The target is a death-on-curing family toxin from a type II toxin-antitoxin system of Opitutae: MEPTWLLRETVLTLHEQSLALFGGLAGIRDEVMLDSALKRPEDLWYYSKPTLPELSASYAFGLAKNHPFFDGNKRIAFLAAVTFLEVNGRRFKGSEVEAILNTLALAAGELDEKGFAAWLEVSSTAPTS

The starting binder is a nanobody (VHH): DVQLVESGGGLVQPGGSLRLSCAASGDVPIIYIMGWYRQAPGKQRELVATILLYGYALYADSVKGRFTISRDNAKNTVYLQMNSLRPEDTAVYYCNAFVLHASRPRPGYWGQGTLVTVSS

Here is the predicted structure of the unmutated complex.
Amino acid sequence: MEPTWLLRETVLTLHEQSLALFGGLAGIRDEVMLDSALKRPEDLWYYSKPTLPELSASYAFGLAKNHPFFDGNKRIAFLAAVTFLEVNGRRFKGSEVEAILNTLALAAGELDEKGFAAWLEVSSTAPTS
Amino acid sequence: DVQLVESGGGLVQPGGSLRLSCAASGDVPIIYIMGWYRQAPGKQRELVATILLYGYALYADSVKGRFTISRDNAKNTVYLQMNSLRPEDTAVYYCNAFVLHASRPRPGYWGQGTLVTVSS
Repeated sequence: MEPTWLLRETVLTLHEQSLALFGGLAGIRDEVMLDSALKRPEDLWYYSKPTLPELSASYAFGLAKNHPFFDGNKRIAFLAAVTFLEVNGRRFKGSEVEAILNTLALAAGELDEKGFAAWLEVSSTAPTS
Repeated sequence: DVQLVESGGGLVQPGGSLRLSCAASGDVPIIYIMGWYRQAPGKQRELVATILLYGYALYADSVKGRFTISRDNAKNTVYLQMNSLRPEDTAVYYCNAFVLHASRPRPGYWGQGTLVTVSS
């Protein structure tokens, strides 16, 4: 079943809120790189059978790598990933420390996209119904 | 449409506590981001706390450790527990919500605000 994708406006809202809380220069540095990052998980789904954590990691990797905003690219990479999981029914349960460390490692290239997906998988669960 | 109604504001002494509530009513779709903003006289509105669908929360540094945001999805209600209140927390507090619709972008919805006054 096709997942619910993040809207561009959702990502922009999360980015603005992140800057309001943690500081940084507002604005989109490169709109083409933003749109490319947001399309990346949709392309992955079209060409393979990824899990929700793998799609979530595709958002994080694309935003961190493409650097579409002036500031806050690492934070929005993580927030987009968690939001995607949650709107698709997986509850994120990782700690703030884990989130910081894994997102920094992803941005530095010390943790690859598959490793980030594995962390999201173990750090999230389906909701109790 | 969605209507947001805040409550729980009032006058409190420094060091005191208040709990704000914001209930969403009407034809309510999934609300994926809820948050609290505040605006002191003569200042710009600022984000205080935000909470995602299943409880992942972020806080402004000025309130971290003192304020707790939570939500009850069955009631479409968000709460802000404010402890150890200071005079600088005096402001009108506004609830904000962003909803998920499958095919359309959304403006945020705003409540009318509730006044919190912290003074001796």

Residues are numbered sequentially along each chain, without an antibody numbering scheme. The site is mostly helical. The binder's CDR1 meets target Thr10 and Leu14, and its CDR3 meets Glu9 and Thr13. CDR2 reaches across target Gln17, Leu21, Phe78, Leu79 and Glu86 to the loop holding Arg91 and Phe92, while the framework touches Gln17, Ala20, Leu21 and Glu96.

Every structure and every change in binding described here is a computed prediction, unconfirmed by measurement. Each step replaces binder residues in the parent, the best design so far.

## Step 1: Positions 32 and 100

Replacing Tyr32 with Leu and Leu100 with Phe appears inconsequential for predicted binding. In CDR1, Tyr32 packs against target Thr10 and hydrogen-bonds to it, whereas Leu only grazes Thr10 and Val87. In CDR3, Phe100 settles against target Thr4 and Leu7, where Leu made only faint contacts. The gain may offset the loss, and the parent stays.

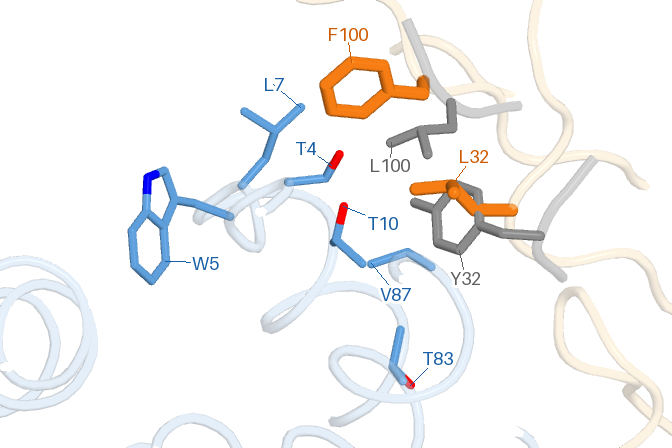
Tyr32 to Leu and Leu100 to Phe near target Thr4, Leu7 and Thr10, with old side chains gray, new ones orange and target residues blue. Throughout, dashed lines are the polar contacts of just the one model drawn; the discussion ignores those that don't recur across predictions.

## Step 2: Positions 50, 53, 58 and 105

For the binder carrying Thr50 to Gln, Leu53 to Arg, Leu58 to Phe and Pro105 to Tyr, predicted association is strongly disfavored relative to the parent. The original residues contact target Gln17, Glu86, Leu21 with Leu79, and Glu9, respectively. The variant has no reliable bound structure. All four side chains grow, so crowding is plausible, but none can be singled out.

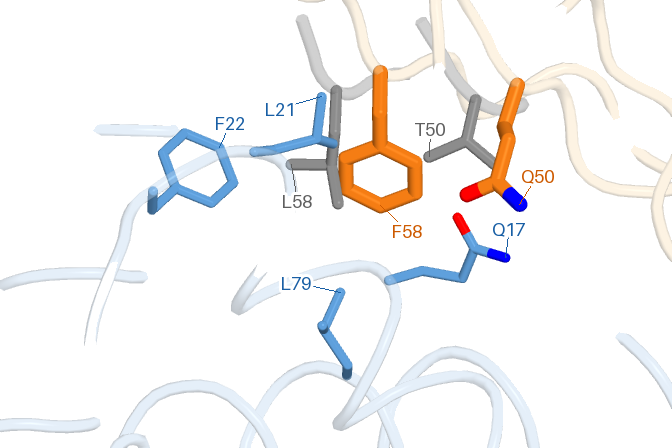
Leu58 to Phe and Thr50 to Gln beside target Gln17, Leu21 and Leu79.

## Step 3: Positions 52, 54, 58 and 100

Consider Leu52 to Tyr, Tyr54 to Thr, Leu58 to Val and Leu100 to Phe, which together greatly worsen predicted binding. No dependable pose emerges. Smaller residues at 54 and 58 may give up packing on target Glu86, Arg91, Leu21 and Leu79, while Tyr52 may be too bulky beside Val82 and Thr83.

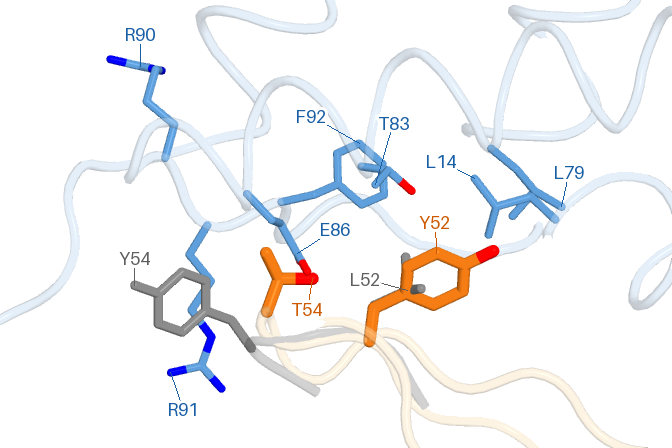
Tyr54 to Thr and Leu52 to Tyr, overlaid on the parent's pose near target Thr83, Glu86 and Arg91.

## Step 4: Positions 58 and 98

Leu58 to Gly with Phe98 to Met appears highly detrimental to predicted binding, and the variant cannot be placed with confidence. Glycine has no side chain to cover hydrophobic target Leu21 and Leu79, and methionine lacks the flat ring that rests on Thr13. Either loss could be responsible.

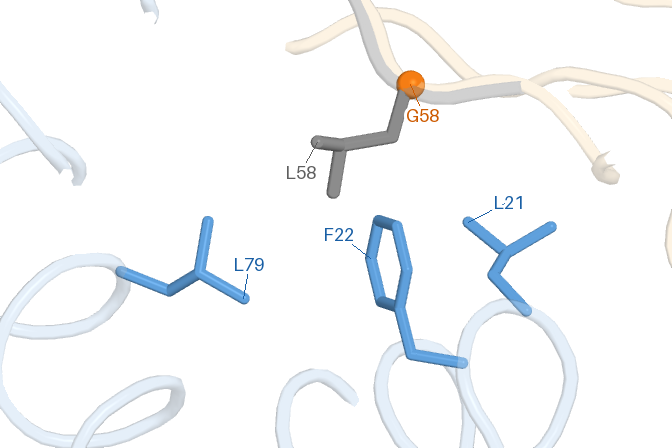
Leu58 to Gly, overlaid on the parent's pose near target Leu21, Phe22 and Leu79.

## Step 5: Position 107

For the binder carrying Pro107 to Ser, predicted association is strongly favored over the parent. This CDR3 proline makes no lasting contact, whereas serine hydrogen-bonds to target Glu9. Binder Ile33 also gains packing on target Gln17, and Leu52 on Val82. Serine offers the donor that proline lacks and may let the loop settle differently. This variant becomes the parent.

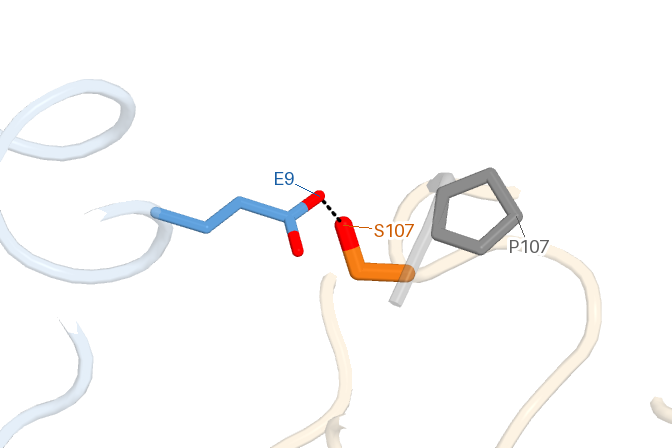
Pro107 to Ser beside target Glu9.

## Step 6: Position 106

Consider Arg106 to Asp, which sharply worsens predicted binding and leaves the pose uncertain. This CDR3 arginine has no persistent target contact, so lost contacts do not explain the result. A negative charge near target Glu9 may be unwelcome in the loop as it stands.

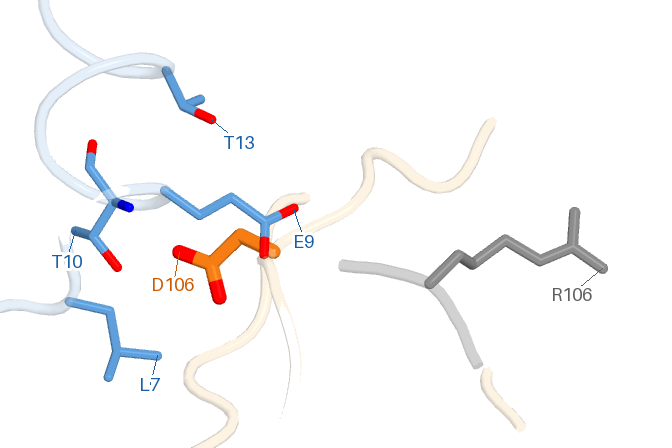
Arg106 to Asp, overlaid on the parent's pose near target Leu7, Glu9 and Thr10.

## Step 7: Positions 54 and 56

Tyr54 to Arg with Tyr56 to Phe appears detrimental to predicted binding. Arg54 retains packing on target Glu86, Gly89 and Arg91 and adds backbone hydrogen bonds with Glu86 and Arg91. Phe56 keeps target Phe78 and Phe92 and adds Val82. However, the packing gained at binder Ile33 and Leu52 disappears. Local gains may thus come at the expense of the overall fit, and the parent stays.

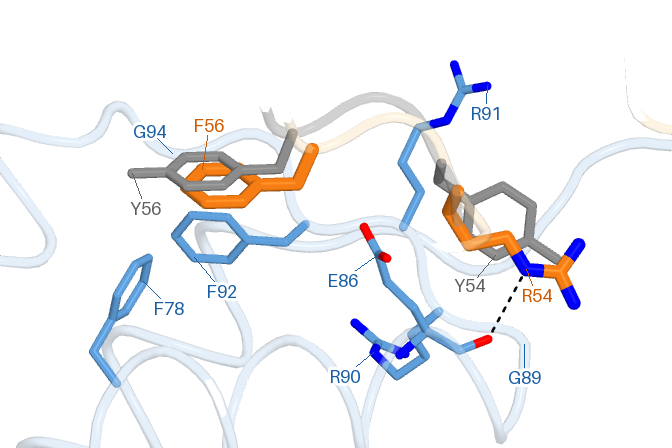
Tyr54 to Arg and Tyr56 to Phe among target Phe78, Glu86, Arg91 and Phe92.

## Step 8: Positions 53 and 54

For the binder carrying Leu53 to Asn and Tyr54 to Leu, predicted association is favored over the parent. Asn53 uses its side chain to hydrogen-bond to the backbone of target Glu86, in place of the bond from Leu53's main chain. Leu54 extends the old packing to target Arg90, and its backbone bonds to Glu86 and Arg91. Binder Gly55 gains a backbone bond to Glu86, and Tyr56 packs on Val82. The pair seems to seat CDR2 more closely, and both replacements carry forward.

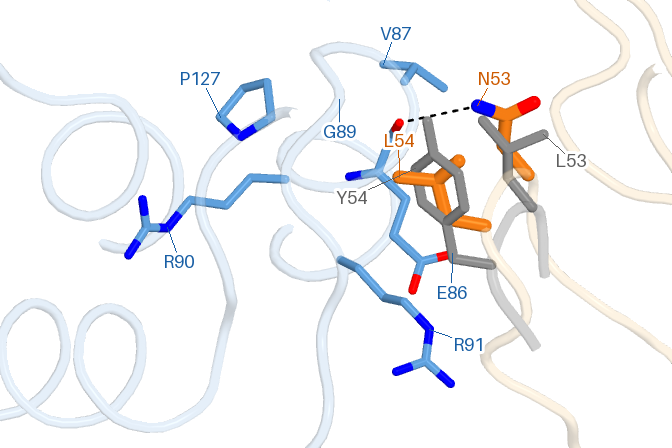
Tyr54 to Leu and Leu53 to Asn beside target Glu86, Gly89, Arg90 and Arg91.

## Step 9: Position 52

Consider Leu52 to Phe, which greatly worsens predicted binding. Leucine packs against target Val82 and Thr83, but with phenylalanine no convincing complex forms in the model. Both are hydrophobic, so the rigid ring probably exceeds the available space.

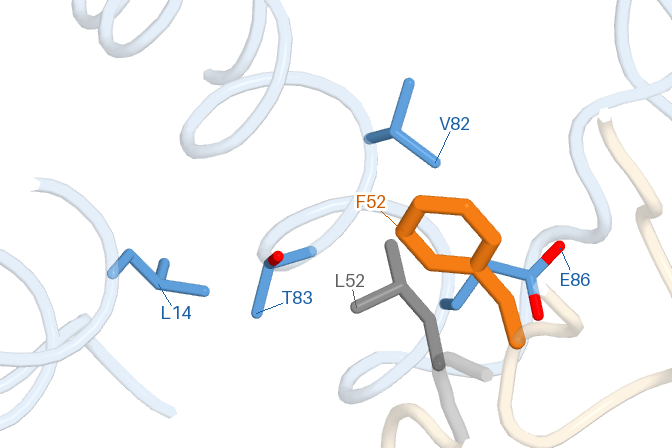
Leu52 to Phe near target Leu14, Val82 and Thr83.

## Step 10: Positions 32, 52, 56 and 59

The combination of Tyr32 to Val, Leu52 to Phe, Tyr56 to Leu and Tyr59 to Pro appears highly detrimental to predicted binding, with no trustworthy pose. It removes rings that pack on target Thr10 and Leu14 (Tyr32) and on Phe78, Val82 and Phe92 (Tyr56), while Tyr59 only brushes Leu21. Since Phe52 alone gives a similar result, little can be inferred about the other three.

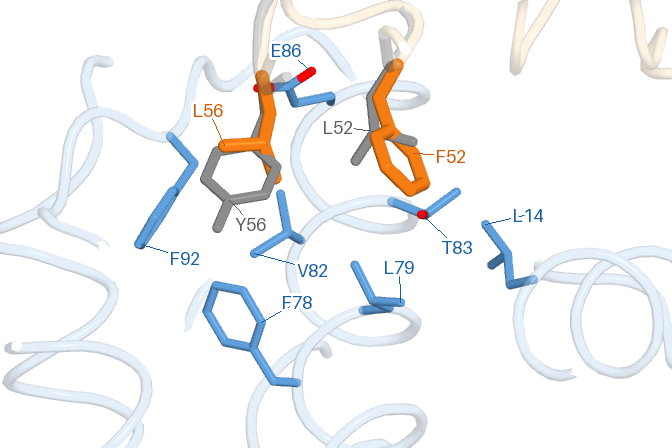
Tyr56 to Leu and Leu52 to Phe, overlaid on the parent's pose near target Phe78, Val82 and Phe92.

## Step 11: Positions 32 and 54

For the binder carrying Tyr32 to Pro and Leu54 to Ile, predicted association is strongly disfavored, and the binding geometry is unresolved. Proline removes the ring against target Thr10 and Leu14 and constrains CDR1. Isoleucine branches next to the backbone, which could disturb the main-chain bonds to target Glu86 and Arg91. The two effects cannot be separated.

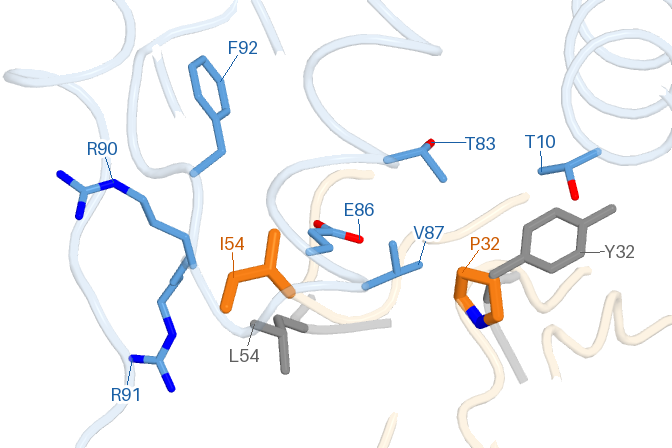
Leu54 to Ile and Tyr32 to Pro near target Thr10, Glu86 and Arg91.

## Step 12: Position 32

Consider Tyr32 to Phe, which greatly worsens predicted binding. The ring still packs on target Thr10 but leaves Leu14, and binder framework Tyr37 loses a hydrogen bond to target Gln17. Removing the hydroxyl may shift how the binder sits. Yet Leu32 was tolerated in step 1, alongside Phe100, so the hydroxyl is not a general requirement.

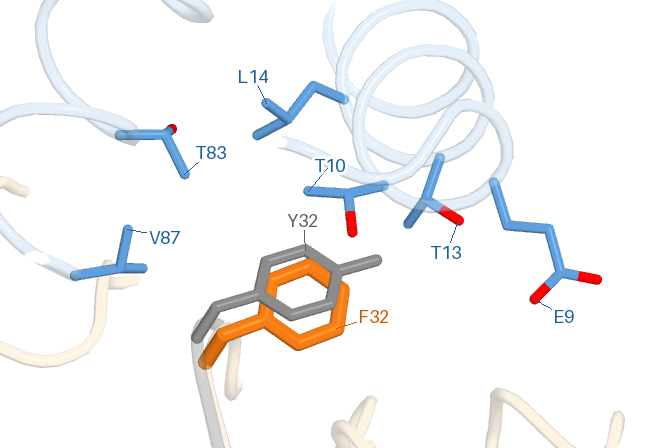
Tyr32 to Phe near target Thr10, Thr13 and Leu14.

## Step 13: Positions 32, 100, 105 and 106

Together, Tyr32 to Asn, Leu100 to Arg, Pro105 to Thr and Arg106 to Asp appear beneficial to predicted binding. Asn32 trades target Thr10 and Leu14 for Val87. Arg100 gives up packing on target Thr4, Thr10 and Val87, but keeps Leu7 and hydrogen-bonds to the Trp5 backbone. Thr105, replacing a proline now out of contact, just grazes target Leu7, while Asp106 packs on Leu7 and hydrogen-bonds to Thr10.

Elsewhere, binder Asn53 loses its bond to target Glu86 but packs on Val87, Tyr56 gains a backbone bond to Glu86, and Thr50 packs on Gln17. Asp106 fared badly alone in step 6, so its effect seems to depend on context, perhaps on the positive charge introduced at 100. All four replacements carry forward.

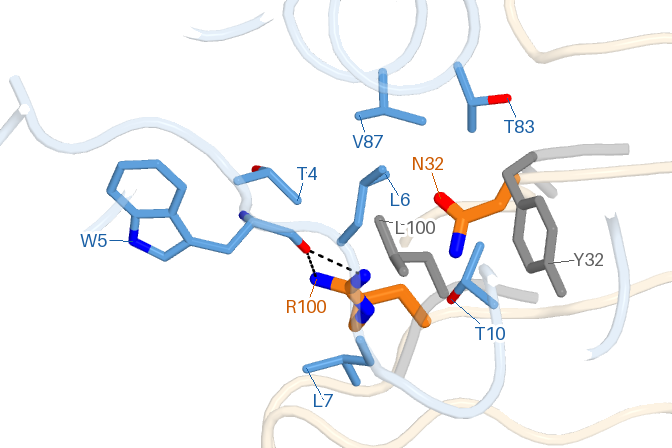
Leu100 to Arg and Tyr32 to Asn near target Trp5, Leu7, Thr10 and Val87.

## Step 14: Positions 54 and 56

For the binder carrying Leu54 to Val and Tyr56 to Leu, predicted association is strongly disfavored, and no reliable pose is found. Valine shortens the side chain lying along target Glu86 and Gly89 to Arg91, and leucine removes the ring against Phe78 and Phe92. Like Thr and Ile before it, Val branches close to the backbone, though none was tested alone at 54.

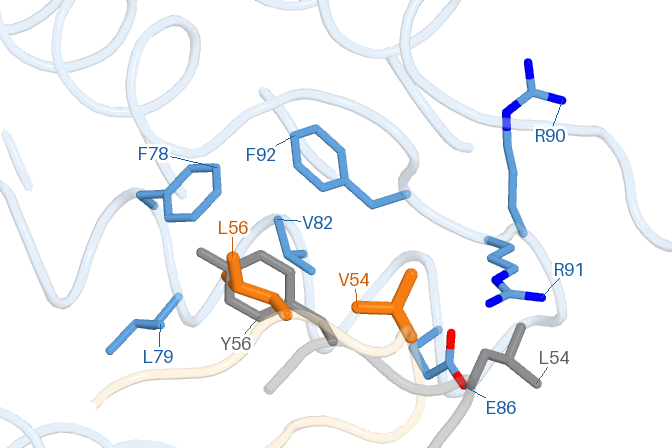
Leu54 to Val and Tyr56 to Leu among target Phe78, Glu86, Arg91 and Phe92.

## Step 15: Position 52

Consider Leu52 to Ser, which sharply worsens predicted binding and leaves the binder's placement in doubt. Serine is probably too short to fill the space against target Val82 and Thr83. Taken with Phe52, this suggests a narrow size preference.

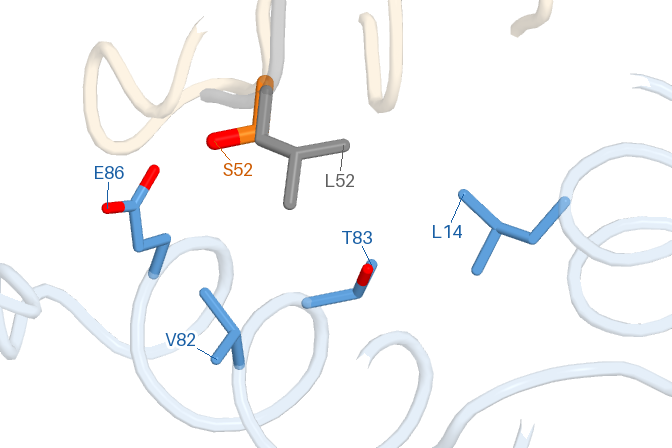
Leu52 to Ser, overlaid on the parent's pose near target Val82 and Thr83.

## Step 16: Position 52

Leu52 to Gln appears inconsequential for predicted binding. Glutamine keeps packing on target Thr83 and adds a hydrogen bond to it, but leaves Val82, and binder Thr50 loses its bond to target Gln17. A polar residue of roughly leucine's size is accommodated, suggesting that size matters more than hydrophobicity here. The parent keeps Leu52.

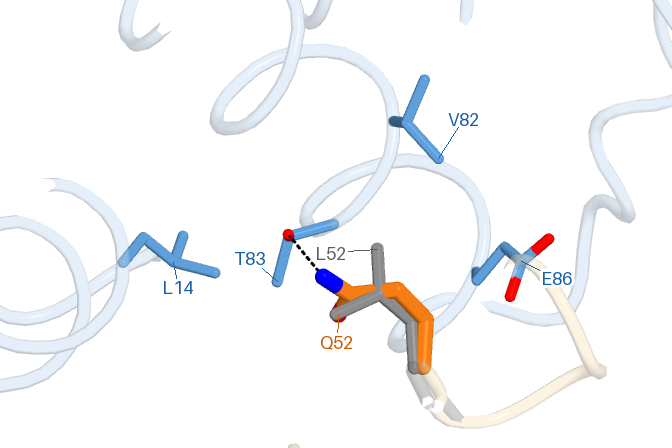
Leu52 to Gln beside target Val82, Thr83 and Glu86.

## Step 17: Positions 29 and 33

For the binder carrying Pro29 to Tyr and Ile33 to Phe, predicted association is favored over the parent. Ile33 packs only on target Leu14, whereas the broader ring spans Thr13, Leu14 and Gln17. Binder Ile30 also gains target Thr4 and Val87, and Asn32 gains Thr10. Neither residue at 29 makes a lasting contact, but removing proline could reshape CDR1, so Phe33 cannot take sole credit. Both replacements are kept.

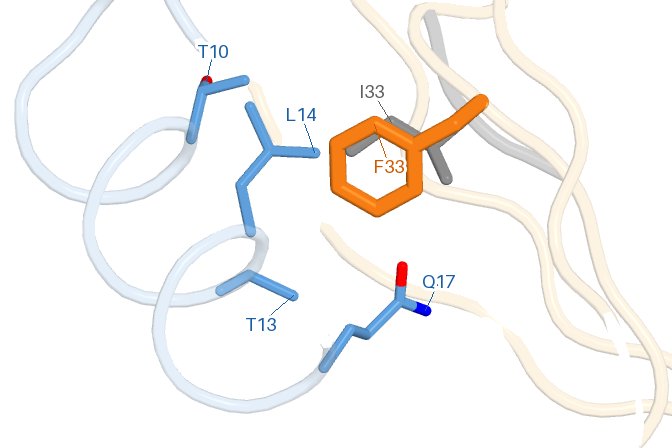
Ile33 to Phe against target Thr13, Leu14 and Gln17.

## The resulting design

The best design combines steps 5, 8, 13 and 17. It has a confidently modelled interface and is predicted to bind far better than the start: DVQLVESGGGLVQPGGSLRLSCAASGDVYIINFMGWYRQAPGKQRELVATILNLGYALYADSVKGRFTISRDNAKNTVYLQMNSLRPEDTAVYYCNAFVRHASRTDSGYWGQGTLVTVSS

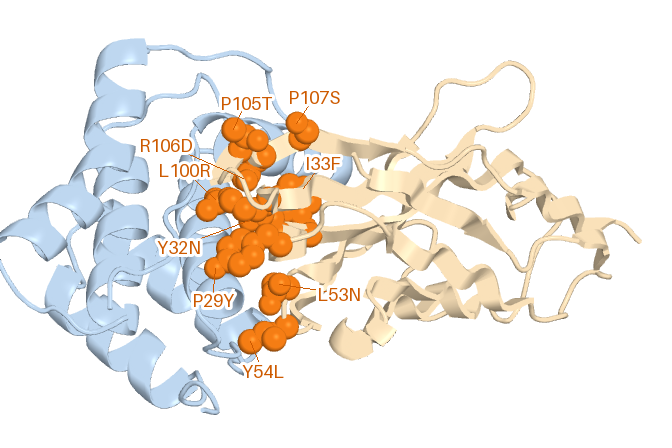
The final complex, with the target pale blue, the binder pale orange and side chains that differ from the start as orange spheres.

## What the target wants

The predictions favor a CDR2 that combines backbone hydrogen bonds to target Glu86, from binder positions 54 to 56, with closely fitted packing. They favor a medium-sized Leu or Gln at 52 against target Thr83, and Asn53 paired with Leu54 along Glu86 and the following loop. The best design also retains aromatic Tyr56 against target Phe78, Val82 and Phe92, and Leu47 and Leu58 around Leu21.

On the target helix running from Glu9 to Gln17, the favored arrangement has aromatic rings at binder 33 and 98, with Tyr37 and Thr50 hydrogen-bonding to Gln17. In CDR3, polar Arg100 and Asp106, introduced with Asn32 and Thr105, bond to target Trp5 and Thr10. Ser is favored over Pro at 107, although its bond to Glu9 is not among the final contacts.

The predictions argue against a ring or a very small residue at 52, and against Phe32 or Asp106 introduced alone. Branching near the backbone at 54 and replacing Tyr56 or Leu58 are also suspect, though that evidence comes only from combined replacements.